A tyrosine on one of the target's helices is the landmark of this site, flanked by acidic side chains and a glycine-rich stretch. The target is a tail assembly chaperone from an unclassified Caudoviricetes virus, possibly just one domain of it, and the binder is a 94-residue minibinder. All structures and binding effects here are computed and would need testing at the bench.

Target: MKTFTDEQVTEAIERVVADRGEDYVYDNGRNKKWEQGCFYASKDGESPSCVVGFVVNALNPEAFRKIVEVEIGGGASFDVQDALAYTDGELNISTEARRALQKAQDEQDGGKPWGDALASYKAVLGDSGALDDGQDDACDCGCLDVEP

Starting binder: PSEEDYREMELLLERIARAKTDKEIAKQVAKLMIKIEKATEGESPYEARRIQQRYIARIYYILLKKGLDMEDLREMMKRYGEYEVYERFMRRAQ

Backbone model:
Amino acid sequence: MKTFTDEQVTEAIERVVADRGEDYVYDNGRNKKWEQGCFYASKDGESPSCVVGFVVNALNPEAFRKIVEVEIGGGASFDVQDALAYTDGELNISTEARRALQKAQDEQDGGKPWGDALASYKAVLGDSGALDDGQDDACDCGCLDVEP
Amino acid sequence: PSEEDYREMELLLERIARAKTDKEIAKQVAKLMIKIEKATEGESPYEARRIQQRYIARIYYILLKKGLDMEDLREMMKRYGEYEVYERFMRRAQ
Repeated sequence: MKTFTDEQVTEAIERVVADRGEDYVYDNGRNKKWEQGCFYASKDGESPSCVVGFVVNALNPEAFRKIVEVEIGGGASFDVQDALAYTDGELNISTEARRALQKAQDEQDGGKPWGDALASYKAVLGDSGALDDGQDDACDCGCLDVEP
Repeated sequence: PSEEDYREMELLLERIARAKTDKEIAKQVAKLMIKIEKATEGESPYEARRIQQRYIARIYYILLKKGLDMEDLREMMKRYGEYEVYERFMRRAQ
């Protein structure tokens, strides 16, 4: 059983995007029209491919290998919730982090650069702390006046 | 697919997970494949394929926990009279 905090997940996706470059537009390396979207691993299964695959491998390579086994042996195009389930408890993260990773995957699959995927991850996670602070405290000191 | 469709598909997955014989596996997987085909009739071709592939991965994961793979499933479904369901479903999901 391996549990990771939202901060650990965020640091991992930030590092993944920084390493590849925020302008990178995902290419899954497949050319069949029904092989669109995220593949967690390269075709040979030896390296990560999509942004979520890189994040999982950075956090726990064993979790990554378990995902790859299902992807190669069974089928592709499964979402982050399924991918995490396939790790058999080797990568446990919050519901919010899962949803944020799913949004990053959706942006990537829609052709957005990984910098945009990271921004969307952060927006879903609610890590613009100003929104949390503003809605409850500092902005509520003034921002409840502008209730949307 | 409707929320009822998803609930029914999830119940069929649970039946596959609990199946103890090759025949039960073959029959329950066939029921799930037919249900998925019906539940995705109203979806775009892209979305239907995404759903179908997602459930193939889920079936495969259940098979892995039983020590089986997709080739074993194909042979079971052939043996127990469900080969046309298997072939049709797998062809559509590609």

The binder docks through helix 3. Its A57 and Y61 lie against that tyrosine, the target's Y86, while R54, R58 and K65 form salt bridges with the target's D79, D82 and D88, respectively. Each variant is compared with the parent, the best design so far.

## Variant 1: Y61Q

With Y61Q, predicted binding goes sharply downward. The parent's tyrosine packs on the target's Y86 and hydrogen-bonds to D88. Glutamine can donate hydrogen bonds but has no ring to pack, which may be why the binder finds no reliable placement.

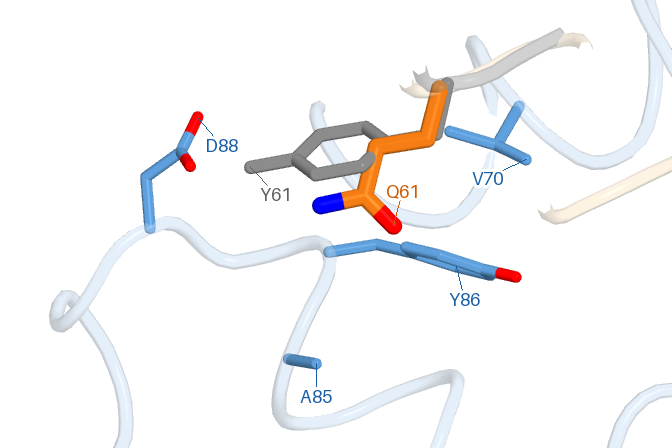
Y61Q laid onto the parent's pose, with the old side chain gray, the new one orange and target V70, A85, Y86 and D88 blue. These views use one predicted model apiece and draw its polar contacts as dashes; the text counts only contacts that most of the models share.

## Variant 2: L64G

L64G leaves a much weaker predicted binder. This helix 3 leucine rests against the target's E69, and without it the docking becomes uncertain. Glycine removes that packing and tends to loosen helices; either could contribute.

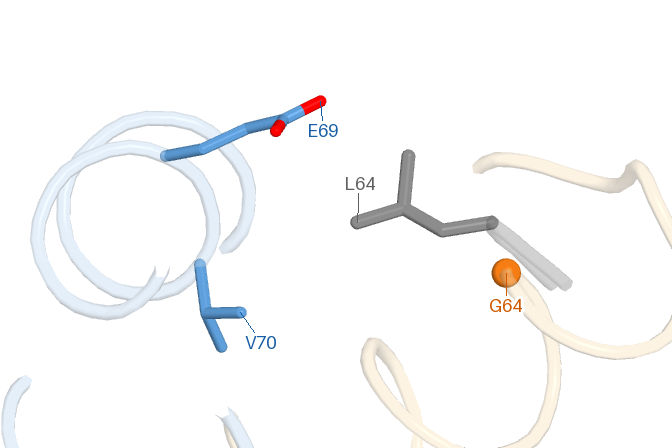
L64G beside target E69 and V70.

## Variant 3: Y61K

Modelled binding under Y61K is severely impaired. Lysine could in principle pair with the target's D88, but no convincing complex emerges. A positive charge apparently cannot replace the ring against Y86.

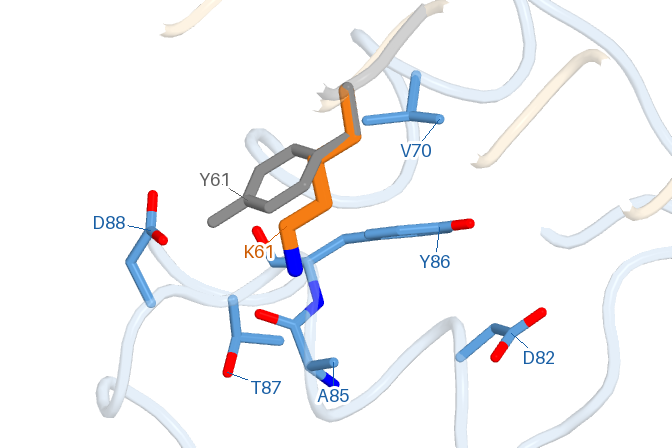
Y61K overlaid on the parent's pose, with target V70, D82, A85, Y86, T87 and D88.

## Variant 4: Y61I

Y61I is predicted to be highly detrimental to binding. Isoleucine is hydrophobic, but it is branched rather than flat and cannot hydrogen-bond to the target's D88. The binder's position is left unresolved.

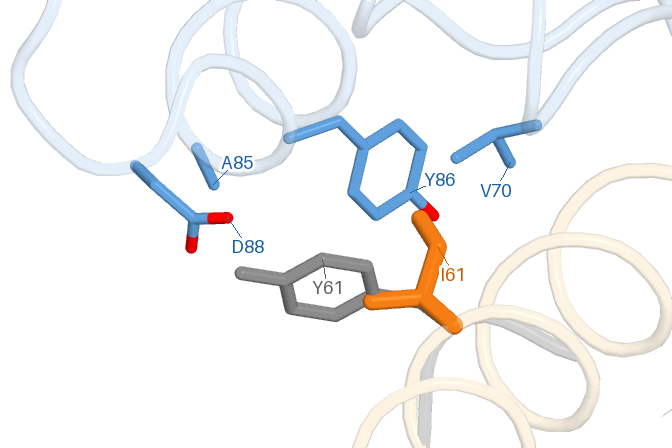
Y61I superposed on the parent's pose, near target V70, A85, Y86 and D88.

## Variant 5: Y60N

After Y60N, computed binding is about unchanged, and the parent stays. On helix 3, Y60 covers the target's V70, G73 and G74. Asparagine still touches G73 and adds hydrogen bonds to the backbone of E69 and V70.

Elsewhere, the binder's Y61 and L64 move onto V70, R54 takes over the D82 salt bridge from R58, and R58 loses its backbone hydrogen bond to Y86. Gains and losses seem to cancel.

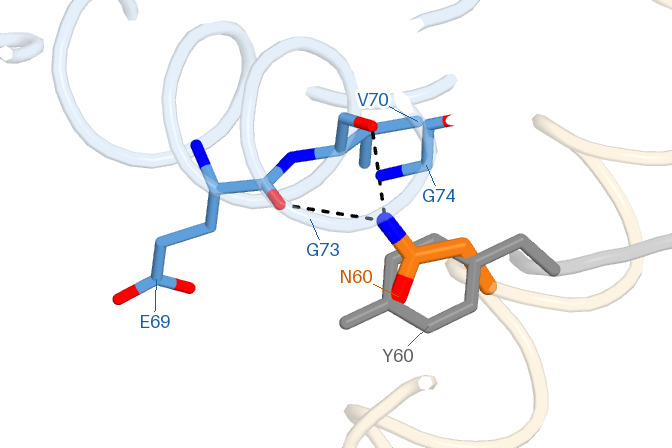
Y60N with target E69, V70, G73 and G74.

## Variant 6: Y60W

Y60W sends predicted binding steeply down, with no dependable docking. The target's G73 and G74 let a side chain lie close to the backbone. Since tyrosine and asparagine both fit, the larger indole is probably too bulky.

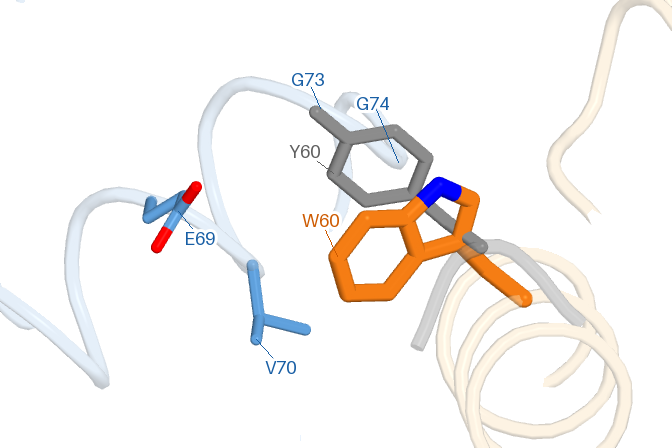
Y60W against target E69, V70, G73 and G74.

## Variant 7: A57P

A57P makes for a weaker binder in the prediction. The alanine nestles against the target's G75, F78 and Y86. Proline likely distorts helix 3 at this close approach, and the complex is no longer well defined.

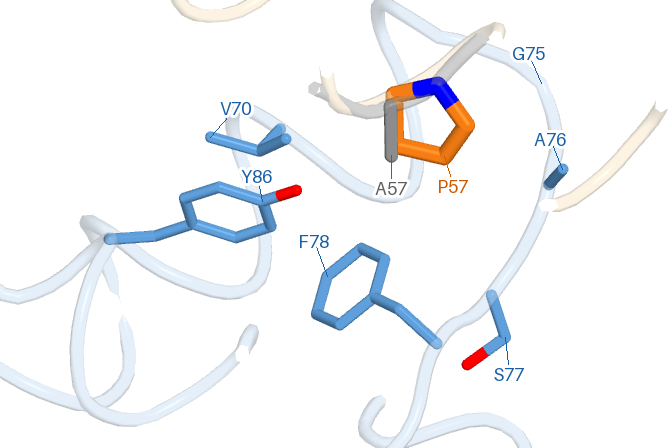
A57P among target V70, G75, A76, S77, F78 and Y86.

## Variant 8: L11E

Predicted binding is improved under L11E, and this variant becomes the parent. Position 11 is on helix 1, where neither leucine nor glutamate makes a lasting contact with the target. The contacts do not explain the gain, though an indirect effect on the binder's fold is possible.

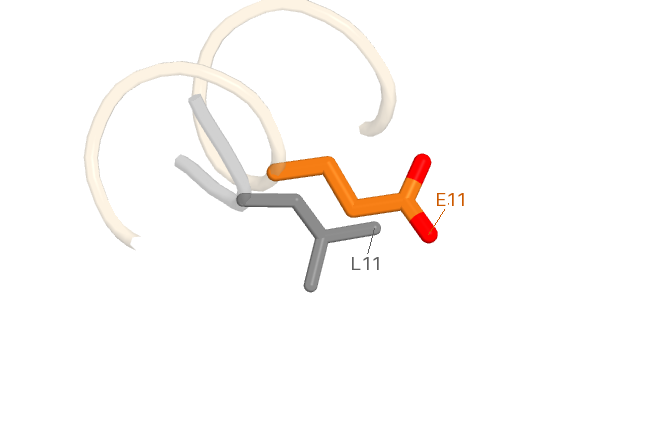
L11E, with no target residue near enough to draw.

## Variant 9: R58Y

Applied to the new parent, R58Y is expected to harm binding badly. On helix 3, arginine forms a salt bridge with the target's D82, whereas tyrosine packs on it and offers a neutral hydrogen bond. The binder shifts and its R50 pairs with the target's D79, which apparently cannot make up for the lost charge.

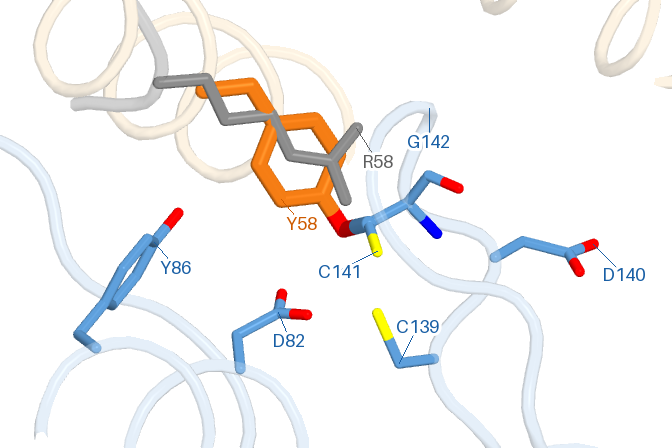
R58Y with target D82, Y86 and C139 through G142.

## Variant 10: A57L

Computed binding after A57L is greatly reduced, and no trustworthy arrangement is found. Alanine's methyl group already meets the target's F78 and Y86. Leucine suits a helix well, so the likely problem is lack of room.

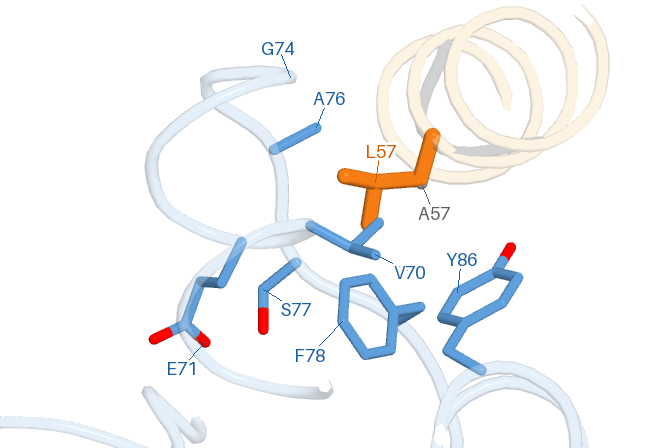
A57L laid onto the parent's pose, with target V70, E71, G74, A76, S77, F78 and Y86.

## Variant 11: Y61L

For Y61L, the predicted direction is far downward. Like isoleucine, leucine has neither a ring for the target's Y86 nor a donor for D88, and the binder fails to settle. Hydrophobicity alone seems insufficient here.

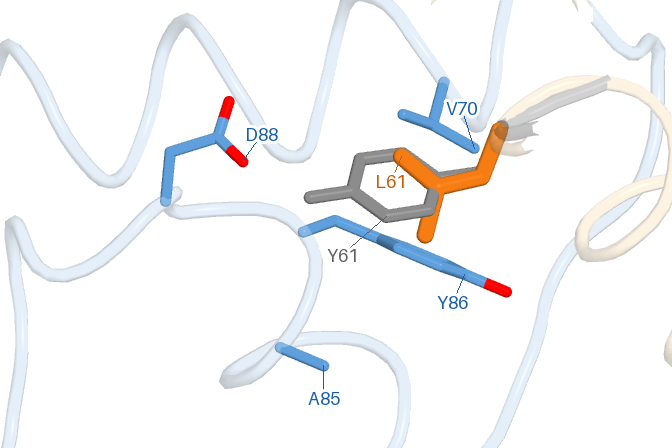
Y61L overlaid on the parent's pose, beside target V70, A85, Y86 and D88.

## Variant 12: R58K

R58K yields a stronger predicted binder and is carried forward with L11E. Lysine keeps the salt bridge to the target's D82, and the position gains a backbone hydrogen bond to Y86 that its immediate parent lacks.

As the binder shifts, its Q53 and R54 hydrogen-bond to the backbone of the target's A76, and its I56 moves from A76 to G74. The slimmer cation may let the helix seat better.

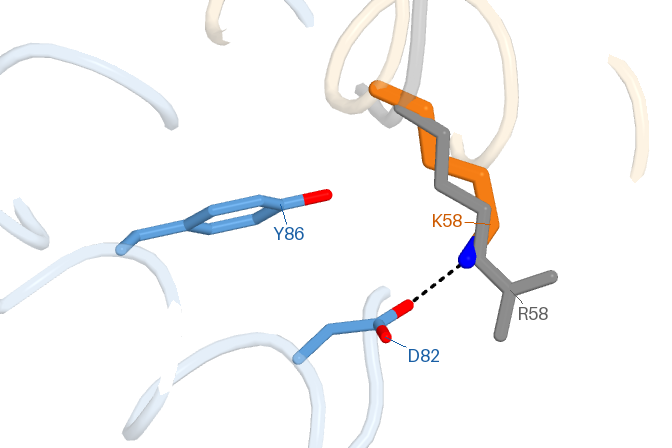
R58K with target D82 and Y86.

## Variant 13: Q52M

Modelled binding is essentially preserved under Q52M, which is not kept. Although position 52 is on helix 3, neither glutamine nor methionine engages the target consistently, so the swap probably has little to act on.

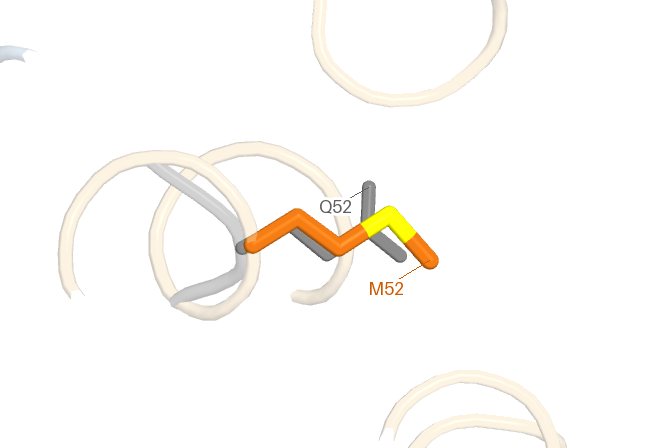
Q52M, with no target residue within drawing range.

## Variant 14: R54S

R54S is predicted to benefit binding and joins the parent. This helix 3 arginine packs on the target's S77 and shares a backbone-to-backbone hydrogen bond with A76. Serine instead hydrogen-bonds to D82, the partner of the binder's K58.

The binder moves again: Q53 switches from the backbone of the target's A76 to that of S77, and I56 returns to A76. Its Y46 and R49 leave the target's Q36 and W34. A short donor may suit this acidic spot, though the repositioning could matter as much.

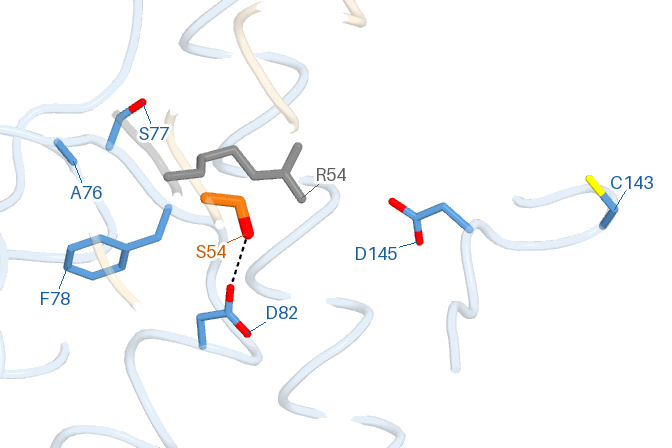
R54S with target A76, S77, F78, D82, C143 and D145.

## Variant 15: K58H

After K58H, expected binding is much reduced. Histidine hydrogen-bonds to the target's Y86, but the salt bridge to D82 disappears. Histidine is mostly uncharged at neutral pH, so this result, like R58Y, suggests the position needs a positive charge.

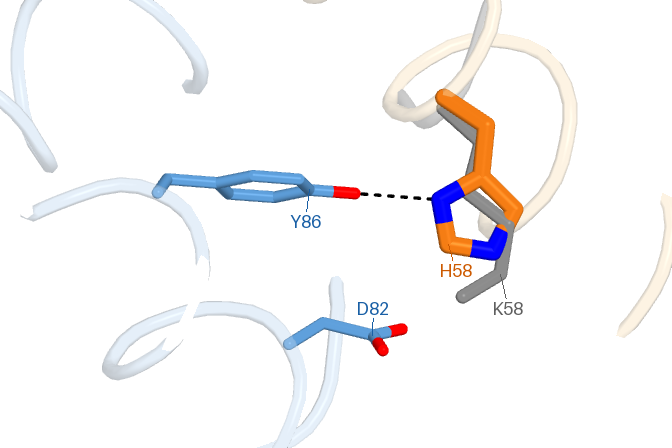
K58H beside target D82 and Y86.

## Variant 16: Y61H

With Y61H, predicted binding goes down and the parent stands. Histidine retains both the packing on the target's Y86 and the hydrogen bond to D88, while the binder's Y60 gains packing on E69. The contacts alone do not explain the loss; perhaps the smaller ring covers Y86 less well. Still, it is the only replacement tried here that keeps a defined complex.

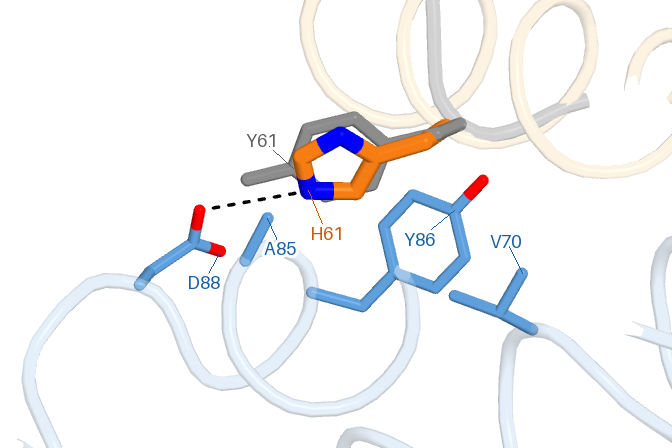
Y61H with target V70, A85, Y86 and D88.

## What the target wants

The best design carries L11E, R58K and R54S. It is predicted to bind far better than the start, with a confidently modelled interface.

Final binder: PSEEDYREMEELLERIARAKTDKEIAKQVAKLMIKIEKATEGESPYEARRIQQSYIAKIYYILLKKGLDMEDLREMMKRYGEYEVYERFMRRAQ

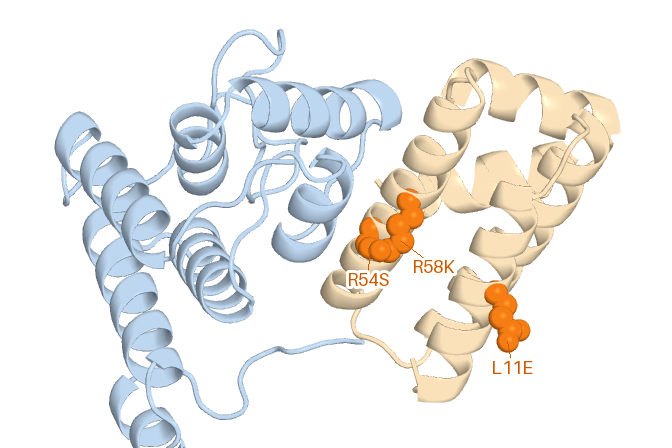
The final complex, target pale blue and binder pale orange, with side chains that differ from the start as orange spheres.

The predictions favor a helix with a small residue, alanine, at 57 against the target's F78 and Y86, and tyrosine at 61 to pack on Y86 and donate to D88. The target's D82 is best served by lysine at 58 and serine at 54. Position 60 accepts tyrosine or asparagine over the glycine-rich stretch, and leucine at 64 packs on E69. Glutamate at 11 is favored for reasons the interface does not reveal.

The binder's Q53 hydrogen-bonds to the target's S77, I56 packs on A76 and K65 pairs with D88, though none of these three was varied. The predictions argue against proline or leucine at 57, neutral rings at 58, tryptophan at 60, glycine at 64 and, at 61, especially any side chain without a ring.